Mutating a minibinder against a PbsX family transcriptional regulator

Target, a PbsX family transcriptional regulator or one domain of it: MSATFSVTKWDEQPVSEEMIDFPINRVQAEYELEGDLKGKAWVEYLLYYLESNKEDGHLATARITGFLHFEGQYKGKTGTFTAAEKGIFDKGSLDSPGMIIKGTGELHSLVGSYQYDFVGDNSKLILDFKDNE

Starting binder, 84 residues: MLTIEEIADKLYEKFGNVNIVGDFGVYFPMNSVFGSIKTILKDYKFEDKESKREYIEKLLEIFIDKFPEENKKKMTKYVKRRLS

Predicted structure:
Amino acid sequence: MSATFSVTKWDEQPVSEEMIDFPINRVQAEYELEGDLKGKAWVEYLLYYLESNKEDGHLATARITGFLHFEGQYKGKTGTFTAAEKGIFDKGSLDSPGMIIKGTGELHSLVGSYQYDFVGDNSKLILDFKDNE
Amino acid sequence: MLTIEEIADKLYEKFGNVNIVGDFGVYFPMNSVFGSIKTILKDYKFEDKESKREYIEKLLEIFIDKFPEENKKKMTKYVKRRLS
Repeated sequence: MSATFSVTKWDEQPVSEEMIDFPINRVQAEYELEGDLKGKAWVEYLLYYLESNKEDGHLATARITGFLHFEGQYKGKTGTFTAAEKGIFDKGSLDSPGMIIKGTGELHSLVGSYQYDFVGDNSKLILDFKDNE
Repeated sequence: MLTIEEIADKLYEKFGNVNIVGDFGVYFPMNSVFGSIKTILKDYKFEDKESKREYIEKLLEIFIDKFPEENKKKMTKYVKRRLS
């Protein structure tokens, strides 16, 4: 099961400028999703940069924590869910799984996790969801 | 059939709402831009793979030129790495 996402908003702001050697940035993002998830997600991240290279961002390493809130349809069922994301971006590779905290509507019994897949030309969520109802 | 300038305008309408500050922040939105380009150009005909690559490079130059200078630098580096 998978969904393709498109990033339609990415608003990154520094929130720890006084800590020059250890920048923390906040990201407010929005995704459009198609596939087994169809709808929109709102995302709040904090990014803590462990390593950065101003000349070449592909050398960056950051810890990621945040929440994704989805509204739309999962395989035809309508509702919302919120997930907690925690992971690492390391030199172009993303490992930041999301764990469902709570669903609503027809998704109220939805549990499970997802992982990001940035391989090739796709931006995908790989879903491991279970609907107990 | 859309011109290269019309395609760049459409990309900016959809993906222009970005503020890239950290070294990580370019990857998410730009990967979505590449995905959209693949979809938009699906039915276009190119003489060969190199002609398609050159078209995409030019399209991205026009798109990136619409952004503030700091964003341009990060986006340009990403594109060069992705297309190399």

The target site consists mostly of strands, including the stretch from Phe5 to Pro14 and the hydrophobic side chains of Leu47, Ile64, Phe89 and Leu94, with loops and a short helical segment alongside. The binder meets it with helices 1, 2 and 4 and the loop leading into helix 2. Every structure and outcome here is computed, and none is measured in an assay.

All mutations are in the binder. Each mutant is made from, and compared with, the current lead, which is initially the starting design.

1. What does p.Asn17Asp + p.Phe28Leu do? Loop residue Asn17 touches target Lys9 and pairs its backbone with Trp10. Phe28, in helix 2, contacts target Phe5, Val7, Trp10, Tyr31, Leu94, Tyr116 and Phe118. Prediction: the mutant is about level and is not kept. Asp17 preserves the old contacts, while Leu28 retains only Trp10 and Phe118, so the ring's wider reach seems dispensable.

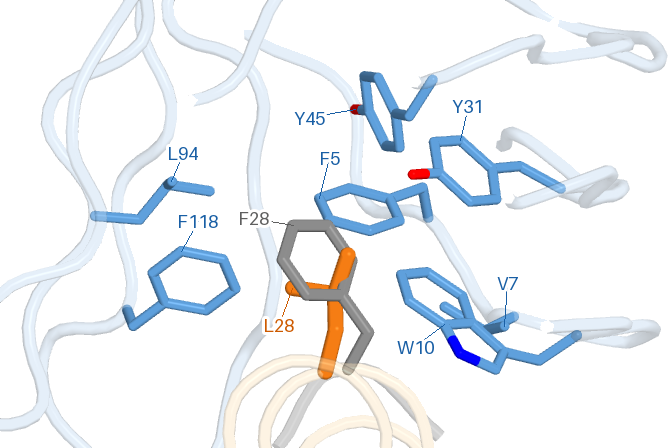
Binder p.Phe28Leu near target Trp10 and Phe118, with the old side chain gray, the new one orange and target residues blue. These views use one predicted model apiece and draw its polar contacts as dashes; the text follows the consensus of the predictions, so the two can differ.

2. In helix 2, Phe24 nestles among target Trp10, Leu47, Tyr49, Ile64 and Phe89. How does p.Phe24Tyr fare? Prediction: it comes out behind. Tyr24 keeps these neighbors and reaches Ala62, but its backbone hydrogen bond to Tyr49 goes. A polar hydroxyl probably fits poorly in this hydrophobic pocket.

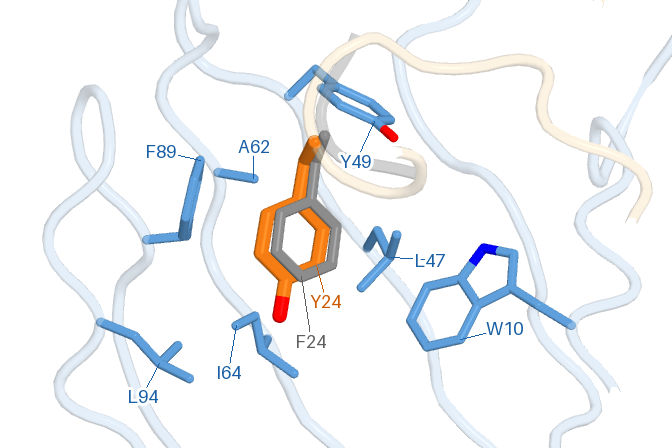
Binder p.Phe24Tyr among target Trp10, Leu47, Ile64 and Phe89.

3. Tyr27, also in helix 2, rests against target His58, Phe89 and Gly92. What follows from p.Tyr27Phe? Prediction: essentially no change, and the current lead stays. Phe27 trades His58 for Phe118 and keeps the others, suggesting that the hydroxyl adds little here.

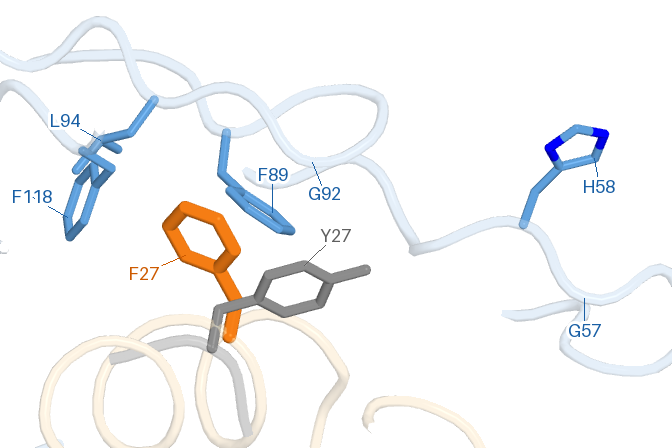
Binder p.Tyr27Phe near target His58, Phe89, Gly92 and Phe118.

4. What about p.Lys77Arg + p.Arg82Ala, in helix 4? Lys77 touches target Glu55 and Asp56, hydrogen-bonding to the Glu55 backbone. Arg82 bonds to the target's Gly120 backbone and forms a salt bridge with Asp121. Prediction: the pair is computed to be unfavorable. Arg77 adds a salt bridge to Glu55, but Ala82 makes no lasting contact. Losing Arg82 may outweigh the new bridge, though neither mutation is tested alone.

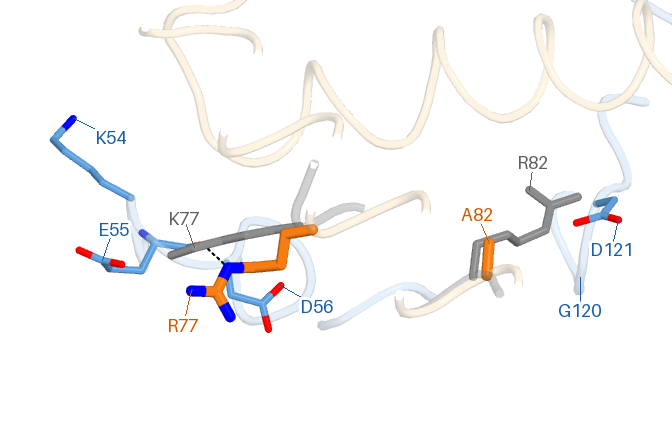
Binder p.Lys77Arg + p.Arg82Ala beside target Glu55, Asp56 and Asp121.

5. How does p.Phe28Leu behave alone, replacing the ring that spans the target patch from Phe5 to Phe118? Prediction: it roughly ties and is set aside. Leu28 touches target Val7, Trp10 and Phe118, and binder Phe24 picks up Tyr45 and Leu94. A smaller hydrophobic side chain apparently suffices.

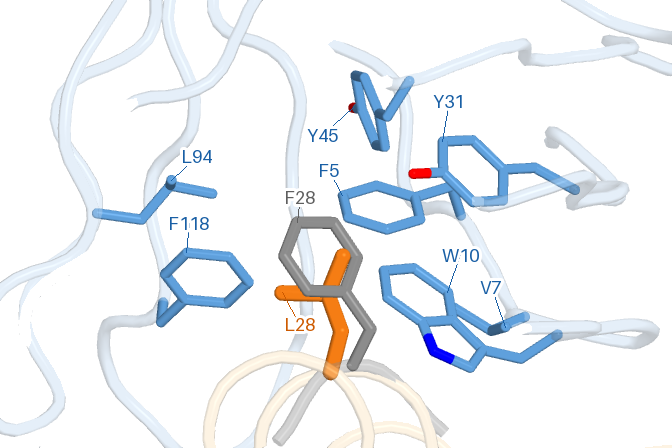
Binder p.Phe28Leu with target Val7, Trp10 and Phe118.

6. Lys14, in helix 1, touches target Thr8 and forms a salt bridge with Glu32. Asp23, in helix 2, hydrogen-bonds to target Ser52 and the Asn53 backbone and touches Gly57. What does p.Lys14Leu + p.Asp23Tyr bring? Prediction: a loss. Tyr23 lies along target Tyr49, Ser52 to Lys54 and Gly57, but Leu14 only grazes Thr8 and cannot form the bridge. Hydrogen bonds to target Trp10 and Glu12 also disappear, and either mutation could be responsible.

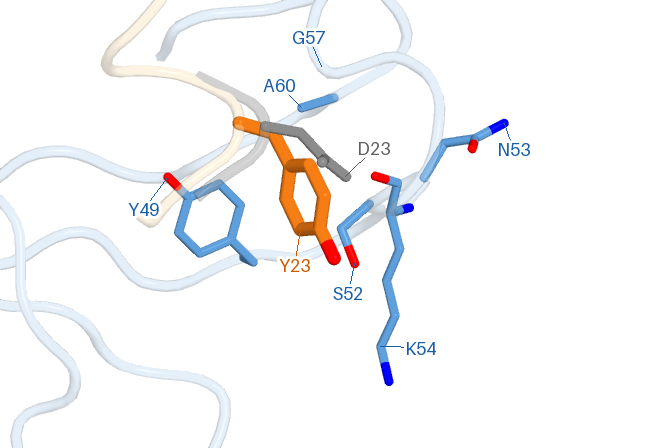
Binder p.Asp23Tyr near target Tyr49, Ser52, Lys54 and Gly57.

7. In the loop, Asn19 pairs its backbone with target Trp10 and Glu12 and also bonds to the Glu12 backbone, while Val21 touches Glu12 and Pro14. What happens with p.Asn19Phe + p.Val21Ile? Prediction: the mutant falls far behind. No reliable binding arrangement emerges, so contacts cannot explain the result. Phenylalanine does lack asparagine's hydrogen-bonding amide, which is one possible cause.

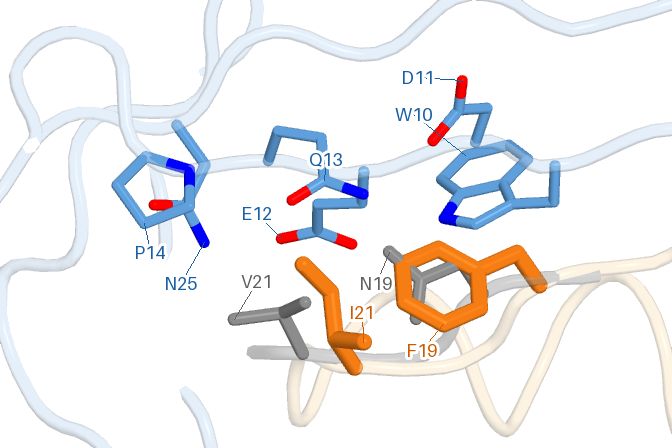
Binder p.Asn19Phe + p.Val21Ile along target Trp10 to Pro14.

8. Pro29, in helix 2, leans on target Trp10, and Lys77 lies against target Glu55 and Asp56. Where does p.Pro29Lys + p.Lys77Glu land? Prediction: a large loss, with the binder's placement too uncertain to interpret. Glu77 might be repelled by those acidic residues, but Lys29 could also contribute.

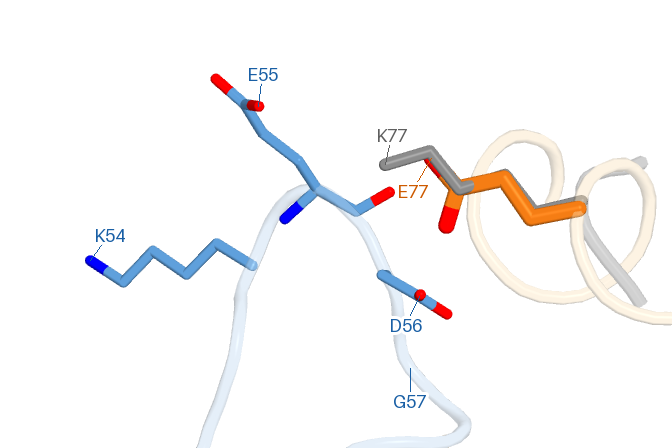
Binder p.Lys77Glu by target Glu55 and Asp56.

9. Phe15, in helix 1, touches target Val7, and Pro29 touches target Trp10. What is the effect of p.Phe15Tyr + p.Pro29His? Prediction: the mutant comes out ahead and becomes the current lead. Tyr15 contacts both Ser6 and Val7, whereas His29 merely brushes Val7. The tyrosine may suit this partly polar edge, or removing proline may relax the helix; the pair does not distinguish them.

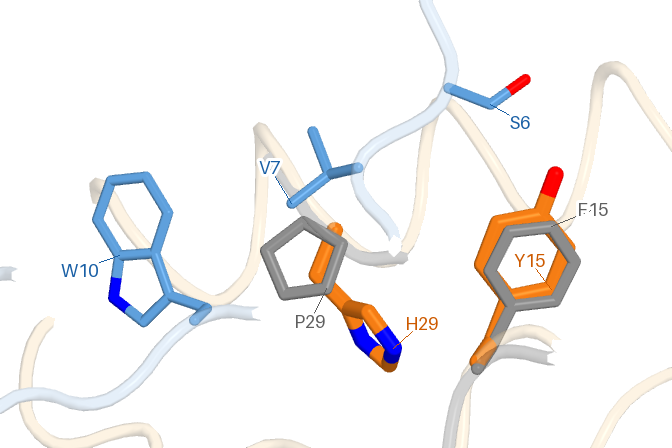
Binder p.Phe15Tyr + p.Pro29His near target Ser6, Val7 and Trp10.

10. What does p.Lys14Glu do where the lysine meets target Thr8 and Glu32? Prediction: it is computed to be strongly unfavorable. Glu14 hardly reaches Thr8, and the salt bridge is gone. Repulsion from Glu32 probably adds to the cost, since mutant 3 loses that modelled bridge without a net penalty.

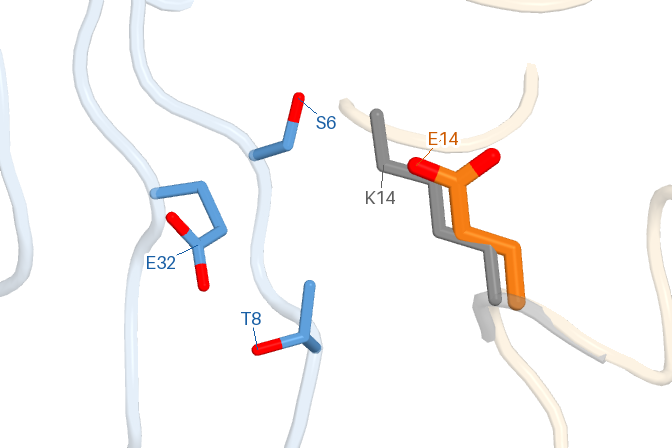
Binder p.Lys14Glu facing target Thr8 and Glu32.

11. Tyr15 contacts target Ser6 and Val7, and Asn17 pairs with the target's Trp10 backbone. How does p.Tyr15Phe + p.Asn17Asp compare? Prediction: it comes out behind. Both positions keep their contacts, which therefore offer no explanation. Asp17 seems tolerated in mutant 1, hinting that the Tyr15 hydroxyl matters, although the background differs.

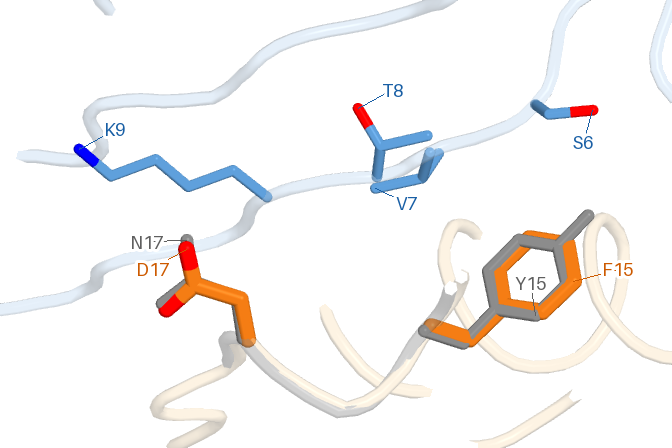
Binder p.Tyr15Phe + p.Asn17Asp along target Ser6 to Lys9.

12. Val21 now touches only target Glu12, while Phe28 still covers the patch around target Trp10 and Phe118. What comes of p.Val21Ile + p.Phe28Leu? Prediction: a gain, and both mutations enter the current lead. Ile21 extends along Glu12, Gln13 and Pro14, and its backbone, like that of binder Gly22, bonds to Glu12. Leu28 keeps Trp10 and Phe118. Because Leu28 alone is neutral in the starting design, better loop packing is a plausible, unproven cause.

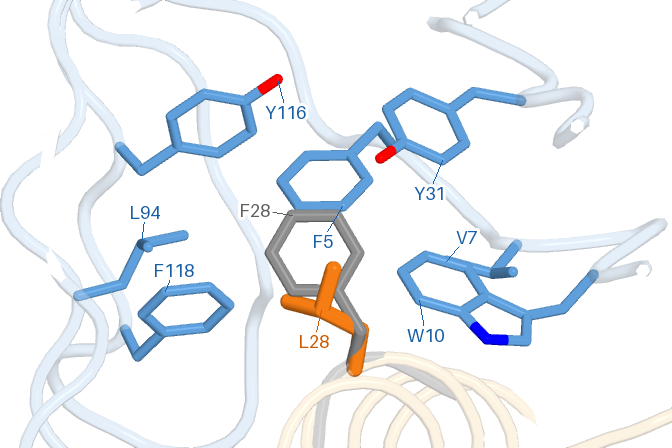
Binder p.Phe28Leu beside target Trp10, Tyr31 and Phe118.

13. Loop residue Val18 rests on target Trp10, and Phe24 sits among target Trp10, Tyr45, Leu47, Ile64, Phe89 and Leu94. What does p.Val18Ile + p.Phe24Trp yield? Prediction: a large loss. Ile18 scarcely meets Trp10, and Trp24 gains Tyr49 but loses Tyr45 and Leu94. The larger ring may seat poorly, though the loop mutation could share the blame.

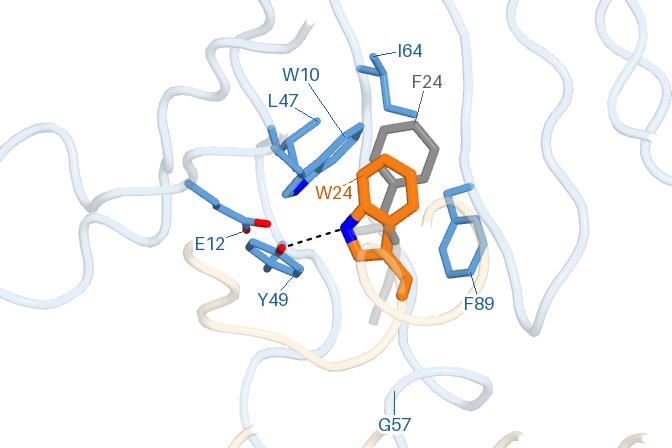
Binder p.Phe24Trp among target Trp10, Leu47, Tyr49 and Phe89.

14. With Phe24 in that pocket and Asn31 of helix 2 against target Phe118, how does p.Phe24Leu + p.Asn31Gln do? Prediction: the combination is computed to be unfavorable. Gln31 adds hydrogen bonds to the target's Gly120 and Asn122 backbones, but Leu24 no longer reaches Tyr45 or Leu94. An underfilled pocket is one likely explanation.

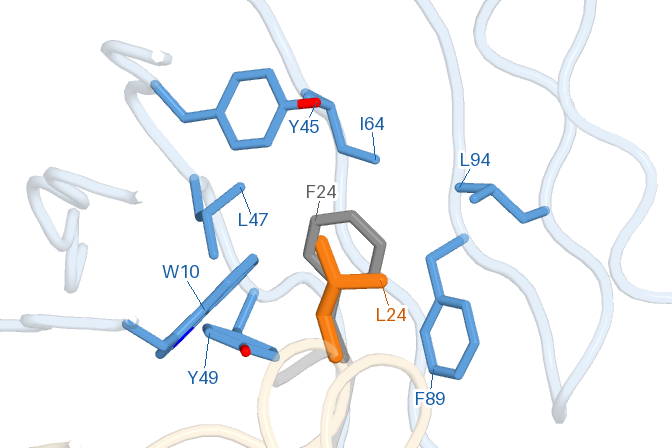
Binder p.Phe24Leu with target Trp10, Tyr45, Ile64 and Leu94.

15. Tyr15 covers target Ser6 and Val7, and Asn19 hydrogen-bonds along target Trp10 and Glu12. What results from p.Tyr15Val + p.Asn19Gln? Prediction: the mutant comes out far behind. Val15 makes only glancing contact, and Gln19 keeps the backbone pairing but loses the side-chain bond to Glu12. Too short a side chain at 15, too long a one at 19, or both could account for this.

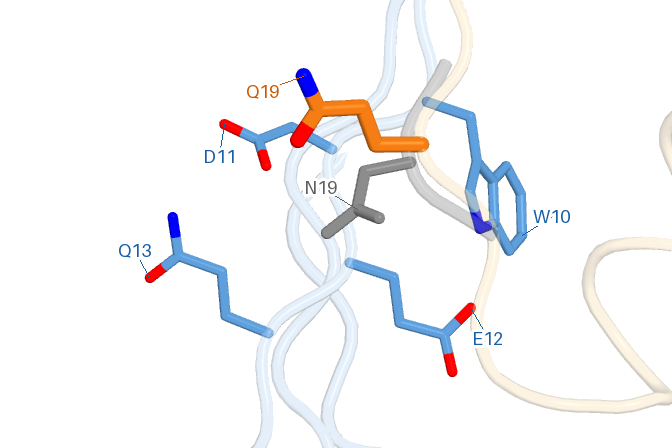
Binder p.Asn19Gln along target Trp10, Asp11 and Glu12.

16. Lys14 pairs with target Glu32 beside Thr8, and Asn31 touches target Phe118. What does p.Lys14Val + p.Asn31His change? Prediction: it brings a large loss. His31 bonds to the target's Phe118 and Asn122 backbones and touches Ser123, but Val14 loses the salt bridge and nearly all contact with Thr8. The result fits a preference for lysine at 14 without isolating it.

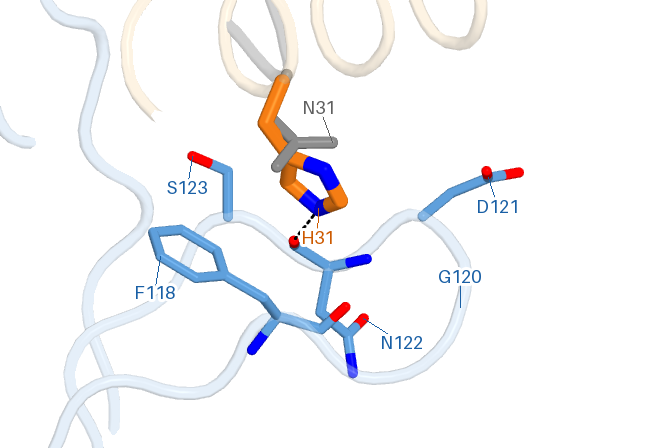
Binder p.Asn31His near target Phe118, Asn122 and Ser123.

17. In the current lead, Asp23 lies against target Leu59 and Ala60. How does p.Asp23Tyr fare alone? Prediction: it comes out ahead and is carried forward. Tyr23 contacts Gly57, His58 and Phe89, and its backbone bonds to Tyr49. An aromatic ring probably covers the pocket's rim better than a small charged group. The loss in mutant 6 may thus reflect Leu14 or the different background.

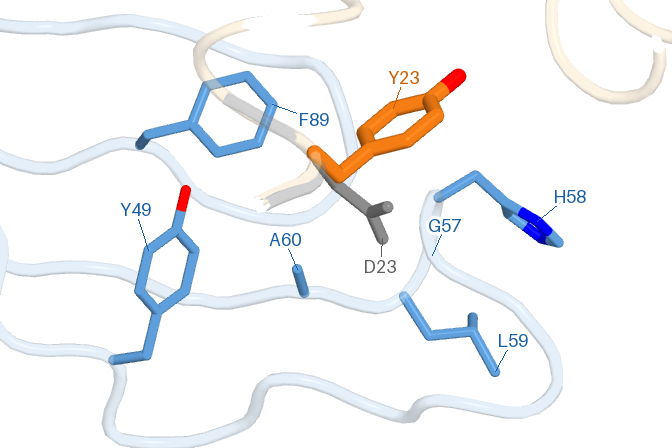
Binder p.Asp23Tyr beside target Tyr49, Gly57, His58 and Phe89.

18. Phe24 fills the target pocket and bonds through its backbone to Tyr49, while His29 just skims target Val7. What about p.Phe24His + p.His29Met? Prediction: the pair is computed to be strongly unfavorable. Met29 remains marginal, but His24 bonds to the Gly57 backbone and touches Ala60 and Phe89, abandoning most of the pocket. The polar ring is the likelier cause.

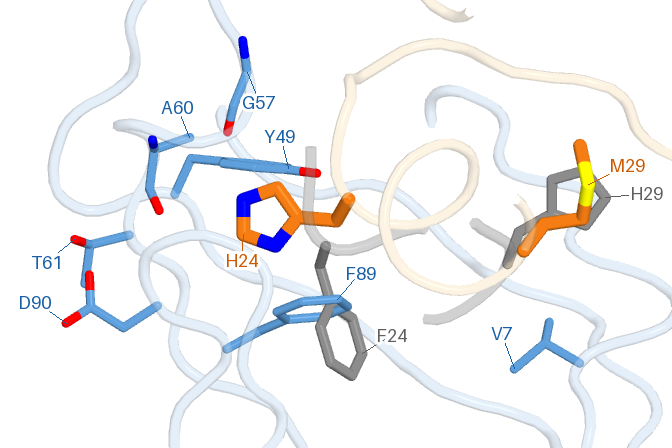
Binder p.Phe24His + p.His29Met with target Val7, Gly57, Ala60 and Phe89.

19. Ile21 runs along target Glu12 to Pro14, and Tyr23 contacts target Gly57, His58 and Phe89. What does p.Ile21Val + p.Tyr23Glu do? Prediction: it comes out behind. Val21 retains only its packing against Glu12, and Glu23 shifts toward Leu59 and Ala60, keeping Phe89. Reduced packing at either position could explain the loss.

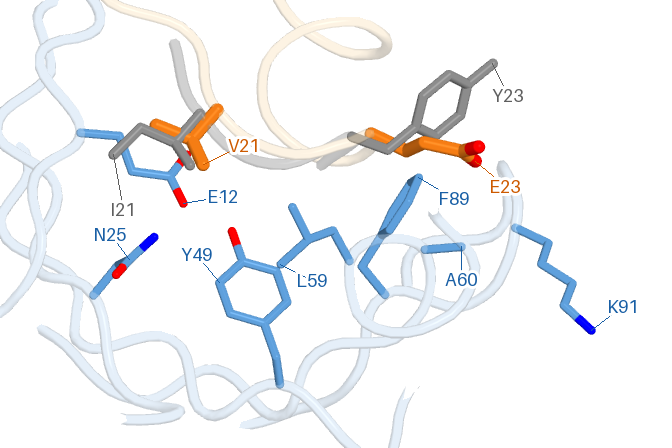
Binder p.Ile21Val + p.Tyr23Glu near target Glu12, Leu59, Ala60 and Phe89.

The best design is mutant 17, carrying p.Phe15Tyr + p.Val21Ile + p.Asp23Tyr + p.Phe28Leu + p.Pro29His. It shows a large predicted gain over the start, with a confidently modelled interface.

Final binder: MLTIEEIADKLYEKYGNVNIIGYFGVYLHMNSVFGSIKTILKDYKFEDKESKREYIEKLLEIFIDKFPEENKKKMTKYVKRRLS

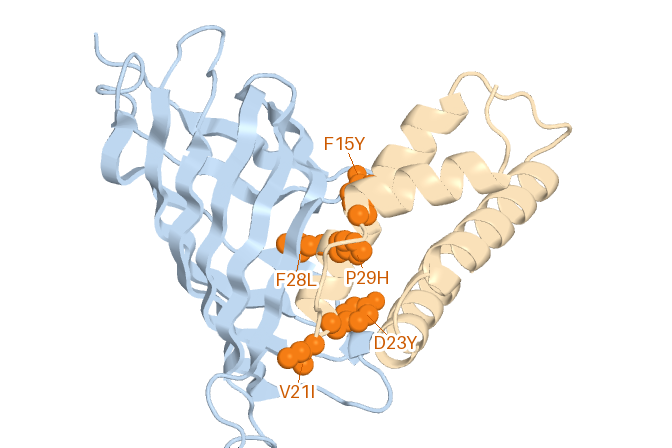
The final complex, with the target pale blue, the binder pale orange and side chains that differ from the start as orange spheres.

The predictions favor a hydrophobic center built on binder Phe24, in the target pocket lined by Trp10, Tyr45, Leu47, Ile64, Phe89 and Leu94. Around it, they favor tyrosine at binder position 23 and accept either tyrosine or phenylalanine at 27, and leucine or phenylalanine at 28. They also favor a binder loop that pairs with the target backbone at Trp10 and Glu12, with Asn19 supplying a further hydrogen bond and Ile21 reaching Pro14. Binder Tyr15 appears to suit target Ser6 and Val7, where it ends up hydrogen-bonded to Ser6.

At the edges, the predictions favor positive binder residues facing target acids: Lys14 at Glu32 and, less certainly, Lys77 near Glu55 and Arg82 at Asp121. They argue most directly against glutamate at 14 and tyrosine at 24. Evidence from paired mutations also discourages other replacements at those positions, larger residues at 19, valine at 15 and glutamate at 77.